How can one small protein cover both an oily helix and a stretch of polar loops? That is the problem posed by this site on an insect peptidoglycan-recognition protein, where exposed leucine, isoleucine and phenylalanine lie near charged side chains and backbone groups available for hydrogen bonding. The structures and binding effects that follow are plausible, but all are computed and none is measured.

The target sequence is: MQDPVNSLCPSTVSRAEWGARTPAAEPQPLVVSPVPYVVVHHGGTKKYCYDQNTCSAIVRSYQNYHIDTKGWNDIGYSFVIGEDGHVYEGRGWDFVGAHAPGYNTQSIGICVIGDFSDRLPNEEALTALSDLISCGVDIGKIGEGYHVIGHRQTRDTLCPGDTFYKWVKALPQWTDHPVPLTQSQLIRQLDKTFGVAVVAR

The starting design, an 82-residue helical minibinder, is: LPTYEEQEAALKAHVKRMSEAERYRARNLFIDLTSALDRGDEDDQRRSAAGLIDLLGPERVRVVMGQLGRDEQAPALREIAR

In silico complex, binder last:
Amino acid sequence: MQDPVNSLCPSTVSRAEWGARTPAAEPQPLVVSPVPYVVVHHGGTKKYCYDQNTCSAIVRSYQNYHIDTKGWNDIGYSFVIGEDGHVYEGRGWDFVGAHAPGYNTQSIGICVIGDFSDRLPNEEALTALSDLISCGVDIGKIGEGYHVIGHRQTRDTLCPGDTFYKWVKALPQWTDHPVPLTQSQLIRQLDKTFGVAVVAR
Amino acid sequence: LPTYEEQEAALKAHVKRMSEAERYRARNLFIDLTSALDRGDEDDQRRSAAGLIDLLGPERVRVVMGQLGRDEQAPALREIAR
């Protein structure tokens, strides 16, 4: 049954509805909640979709690529958006993604299907993206002081495409100085995992 | 499909069987590995990944990399270690 507060969020095409396969293993849960970052991606190929059946097939192809070719546990994105205006459930709100090293444990990753180097996603997709982020804030999954960044700000890639990236930079929440997980945070996690005191190198 | 709880439990059980020296070595090798990945240092990546796979096996290395938010870097480590 849909949560009454959450009924104001965009309807999400569930993993069952788009035909997700079983993940190779369950991803790690997010421990940082609400997240301070949203990372915007594009699919990066010139394959587009304007209805749920076609978009679902592309989402399945992303999952297959991530599992079968990349060896990841599951589709790496938190959500995927088609130019049908639909939001497709990836790993969702509560699990660590595989989309931006240094940000996966502190972000929601959203991918728009297509290659947006030379054009924007259509209005339906951009509206769905904005509504999904607003919903994430309203339901406490995205922090009120959040930043939106493009994938290229986290590593050497052209993602989310030059034209779409210009749109991302125009958002009020965009930052040109995102802060990745620090070395101190990494060391603290490792000390916990291995039950050891810090040893100077 | 193993759950997160099963993956974490298997990792914890393995860590309990490791000697104190092996736990420190694994901890330090992850620091070296993540630093080498960030710098693009292939020799340090290879050495660190090989040591971690020897200590933990590739599945447990993947679990720890997930804890560090580096899921997409984990699958390649077996190949890097060669």

Is L11A+F30M predicted to be favourable or unfavourable for binding? Strongly unfavourable. In the starting design, the binder's F30, on helix 2, rests against the target's L190 and F194, while L11, on helix 1, only grazes target T193. The mutant cannot be placed reliably on the target. Swapping a flat ring for a flexible chain may loosen the hydrophobic fit, but shortening L11 could also be responsible.

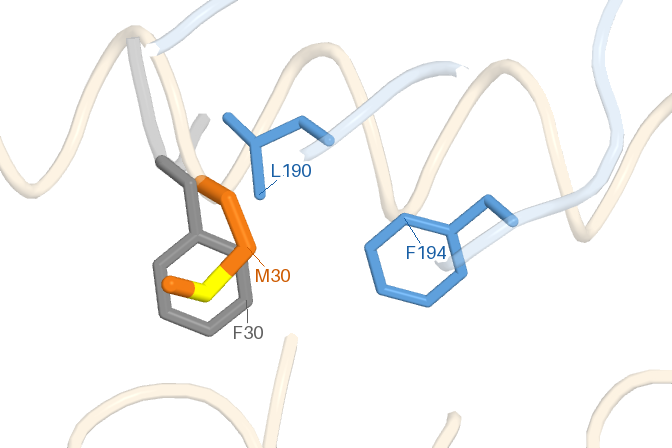
F30M beside target L190 and F194, with the old side chain in gray, the new one in orange and target residues in blue. Only one of the repeated predictions is pictured each time, with dashes for its possible hydrogen bonds; the text counts only contacts that most of the models share.

Does G66R+P75T make this a weaker binder? Yes, it is predicted to be weaker. The binder's G66, in helix 4, lightly brushes target Q28, V96 and T105, and P75, in helix 5, lies against target K70, G71 and W72. The mutant's position is uncertain. Arginine may crowd a space that suits glycine, or threonine may fit the target loop less well than proline.

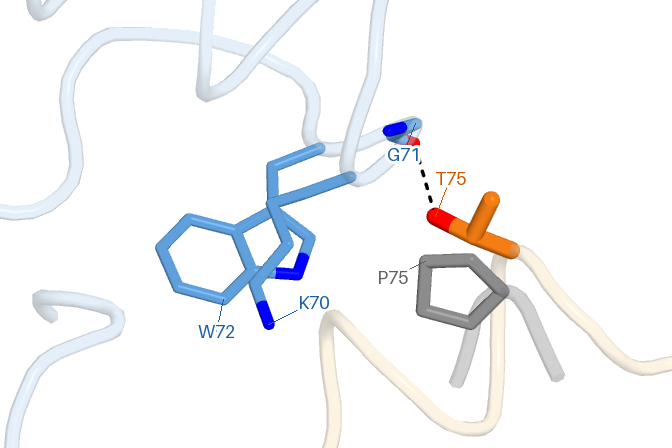
P75T with target K70, G71 and W72.

How does Y24F+E72Y change predicted affinity? It probably raises it. On binder helix 2, F24 keeps the contact with target V196 but loses tyrosine's hydrogen bond to the A197 backbone. In the binder's loop, E72 touched target W72, A98, H99 and P101 and bonded to the backbone of H99 and A100, whereas Y72 finds no lasting partner. Elsewhere, binder R62 gains contact with target A25 and binder D71 with target W72, while binder Y4 and Q7 lose hydrogen bonds to target E26. These shifts do not clearly explain the gain, and neither mutation can be credited alone. Both are carried into the working design, the best so far.

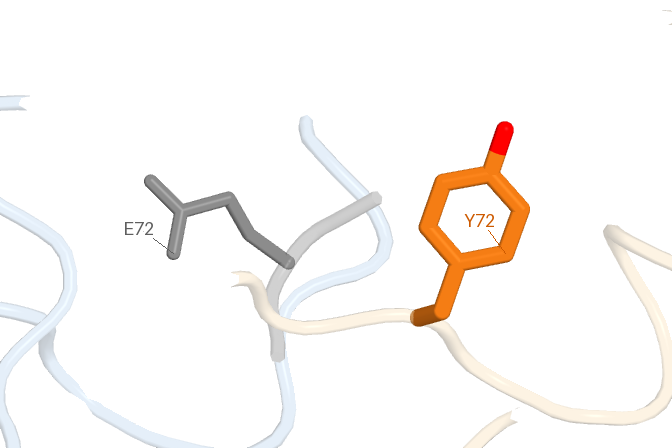
E72Y, with the old binder laid onto the new pose and no target residue near enough to draw.

Does L11V+R27H retain less affinity than the working design? Yes, far less is expected. The binder's R27, on helix 2, touches target L190 and forms a salt bridge with target D191, while L11 is at the fringe. No dependable pose emerges for the mutant. Histidine is shorter and mostly uncharged, so it would probably lose the bridge, although valine at 11 may contribute too.

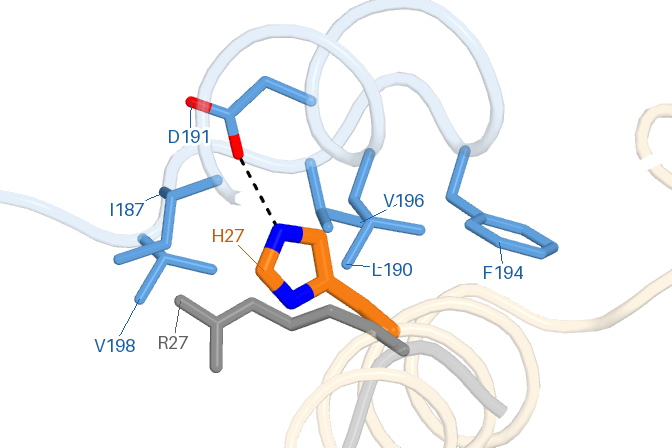
R27H among target I187, L190, D191, F194, V196 and V198.

Would D71A help or hurt binding? It is predicted to hurt. In the working design, this binder loop aspartate touches target W72, hydrogen-bonds to both the side chain and backbone of target N73, and pairs with target R91. Alanine keeps no stable contact, and binder R62 also leaves target A25. Losing the carboxylate and its polar network is the likely cause.

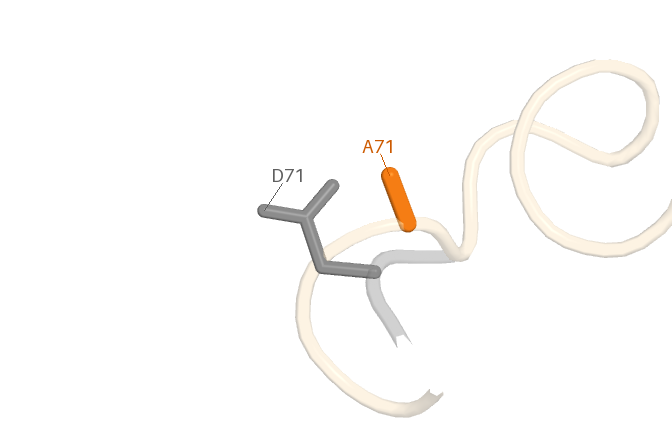
D71A, with the old binder laid onto the new pose and no target residue close enough to show.

Is the binder weaker with D71N? Yes, much weaker in the prediction, and its pose becomes unreliable. Asparagine has nearly the shape of aspartate and can still hydrogen-bond, but it cannot form a salt bridge with target R91. Together with the alanine mutant, this suggests that the charge matters. The contacts do not explain why asparagine fares worse than alanine.

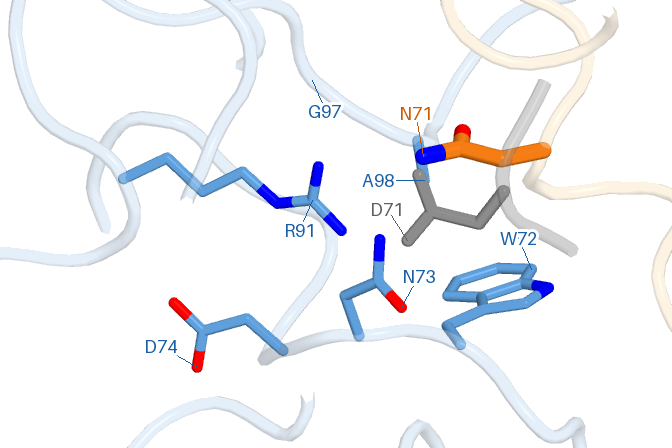
D71N near target W72, N73, D74 and R91.

What does G69K do to computed affinity? It lowers it sharply. The binder's G69, in the loop after helix 4, makes a backbone hydrogen bond to target N104, and the mutant has no well-defined placement. Glycine allows close approach and unusual backbone angles, so lysine may obstruct the contact or distort the turn.

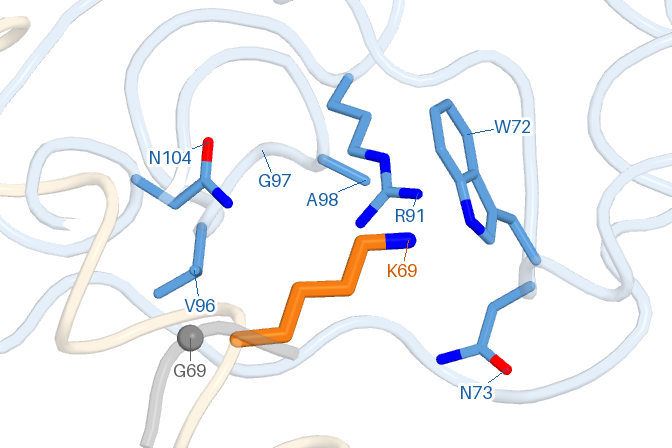
G69K laid onto the earlier design's pose, near target R91, V96, A98 and N104.

Does R62M hold less affinity than the working design? No, it is predicted to hold more. R62, on binder helix 4, touches target A25, while M62 has no persistent contact. Binder Y4 regains a backbone hydrogen bond to target E26 and trades its packing against Q28 for E26 and F95, while binder Q67 loses a hydrogen bond to target T193. The benefit may be indirect, perhaps from removing a charge that has no salt-bridge partner on the target. M62 joins the working design.

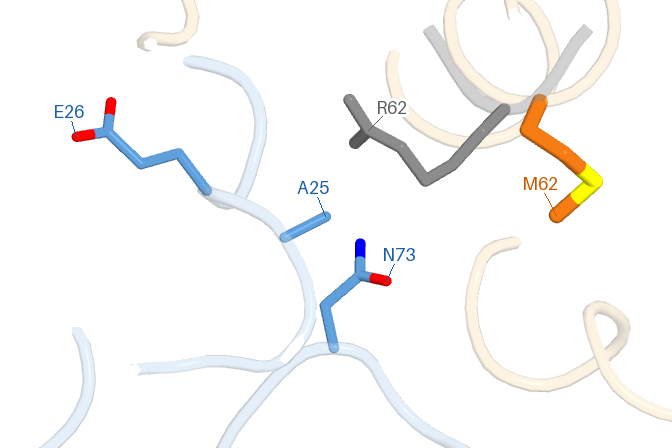
R62M with target A25, E26 and N73.

Is L68M favourable or unfavourable for binding? Favourable, according to the prediction. L68, on binder helix 4, lies against target Q189 and L190, and methionine keeps only L190. Meanwhile binder Y4 returns to target Q28, giving up its packing against E26 and F95, and binder M62 reaches target A25. An unbranched, flexible side chain may let the binder settle more comfortably while still covering the leucine. M68 is kept.

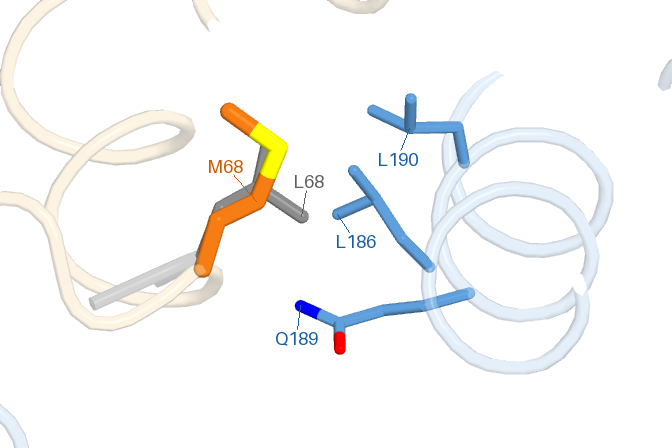
L68M beside target L186, Q189 and L190.

Does L56V+D71T weaken the binder? Yes, a large loss is predicted, with no trustworthy pose. L56, on binder helix 3, helps surround target F194, and the shorter valine may not reach it. Threonine removes the charge that binder D71 offers target R91. That fits the earlier mutants at 71, so L56V cannot be judged from this pair.

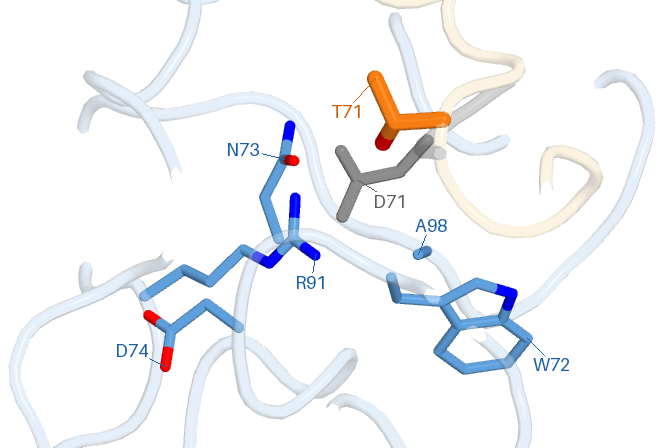
D71T with target W72, N73, D74, R91 and A98.

How does I31P affect predicted affinity? It probably leaves it about unchanged. I31, on binder helix 2, touches target I187, and proline touches L190 instead. One nonpolar contact may compensate for the other, though such tolerance is surprising for a residue that usually disrupts helices. The working design keeps I31.

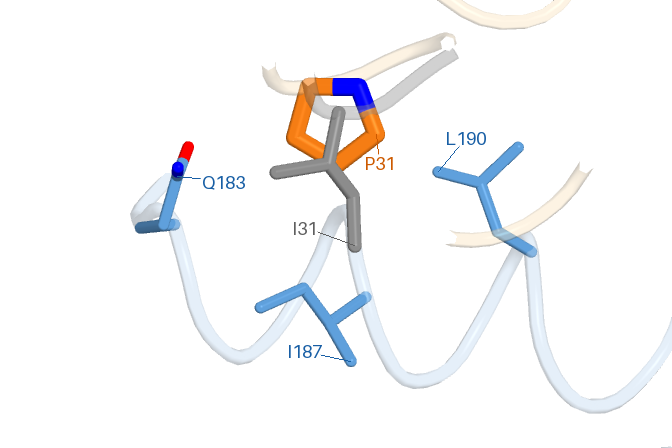
I31P near target Q183, I187 and L190.

Does T3H+A76N retain less affinity than the working design? Yes, much less is expected. T3, in the binder's opening loop, only skims target E26, while A76, in helix 5, sits against target G71. The mutant's placement is unresolved. Asparagine may be too bulky or polar for that close approach, but its effect cannot be separated from that of histidine.

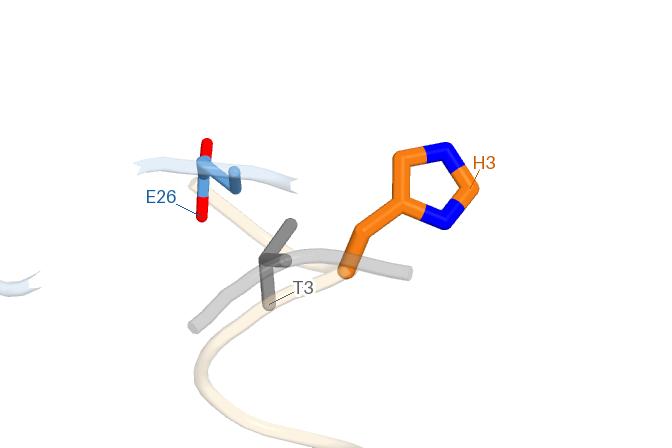
T3H laid onto the earlier design's pose, beside target E26.

Is R27N+F30Y good or bad for binding? Very unfavourable, by prediction, and no convincing pose is found. The binder's R27 now lies along target L190, F194 and V196 while pairing with D191, and asparagine has neither its reach nor its charge. Tyrosine adds a hydroxyl where binder F30 meets the oily L190 and F194. Either change could be costly, and each position has also featured in an earlier weakened double mutant.

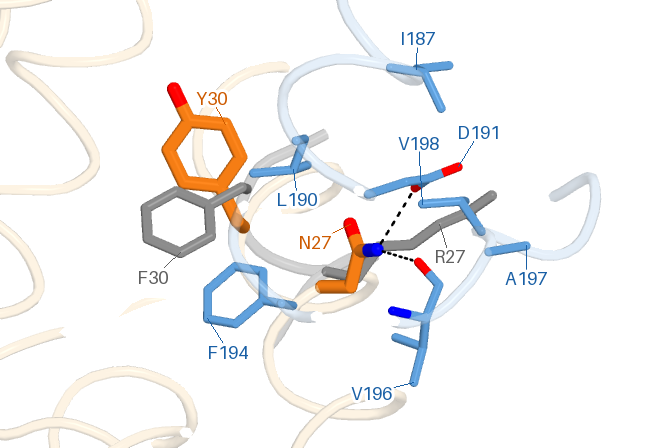
R27N+F30Y among target I187, L190, D191, F194 and V196.

Does Y72L make a weaker binder? Yes, far weaker in the model. By this stage the binder's Y72 makes a backbone hydrogen bond to target N73, whereas leucine makes only glancing contact with target G71 and N73. Binder Y4, Q73 and A76 also lose contacts with target E26, N73 and G71, respectively. Since leucine has the same backbone groups, the ring may matter indirectly, by positioning the loop.

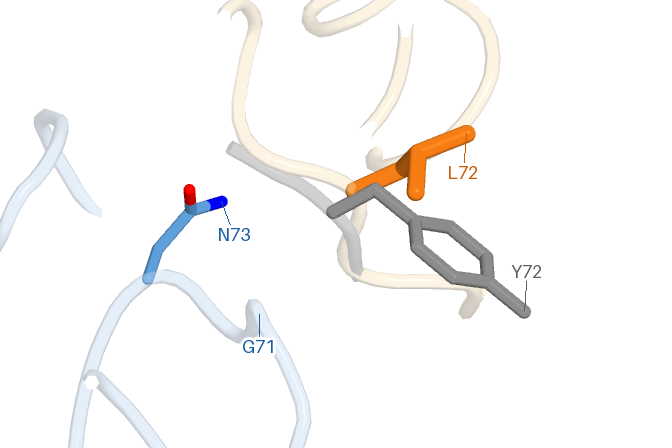
Y72L with target G71 and N73.

How does Y4M+A76Q alter affinity? It is predicted to lower it greatly, leaving the pose in doubt. Y4, on binder helix 1, rests against target Q28 and P29 and hydrogen-bonds to E26 and Q28. Methionine lacks both its ring and its hydroxyl, while glutamine at 76 may crowd target G71. Either mutation could account for the loss.

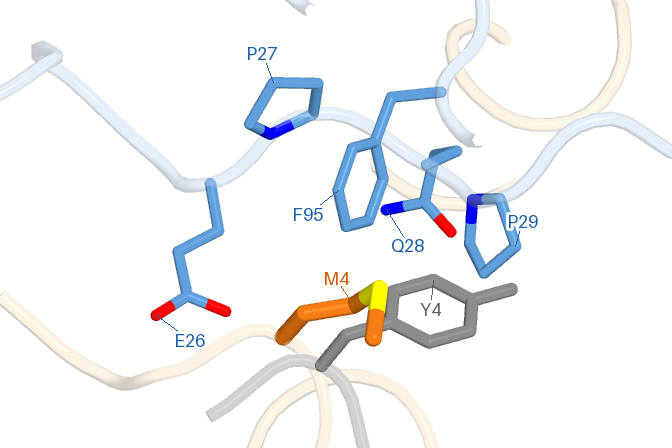
Y4M near target E26, P27, Q28, P29 and F95.

The best design overall carries Y24F+R62M+L68M+E72Y. It is predicted to bind far better than the start, with a confidently modelled interface, and its sequence is: LPTYEEQEAALKAHVKRMSEAERFRARNLFIDLTSALDRGDEDDQRRSAAGLIDLLGPERVMVVMGQMGRDYQAPALREIAR

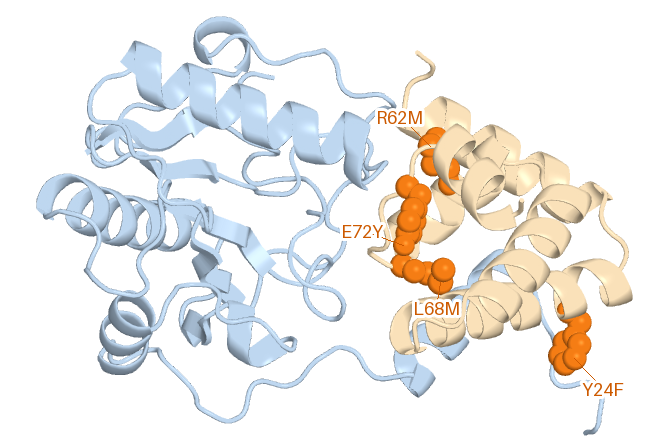
The final complex, with the target in pale blue, the binder in pale orange and side chains that differ from the start as orange spheres.

What, then, does this target want? The predictions favour a nonpolar cover for its L190, F194 and V196, supplied by binder V15, F24, A26, F30, L56 and M68, with a long, positive R27 reaching target D191. At the target's loops, they favour a negative D71 facing R91 and N73, glycine at binder 69 beside target N104, and tyrosine over leucine at binder 72. Methionine is preferred to arginine at 62 and to leucine at 68, while 31 tolerates proline. Binder Y4 against target Q28 and P29, and a small A76 against target G71, look worth keeping, although the evidence for them, as for R27, F30 and L56, comes from paired mutations. The clearest changes to avoid are neutralising D71, putting lysine at 69 and replacing Y72 with leucine.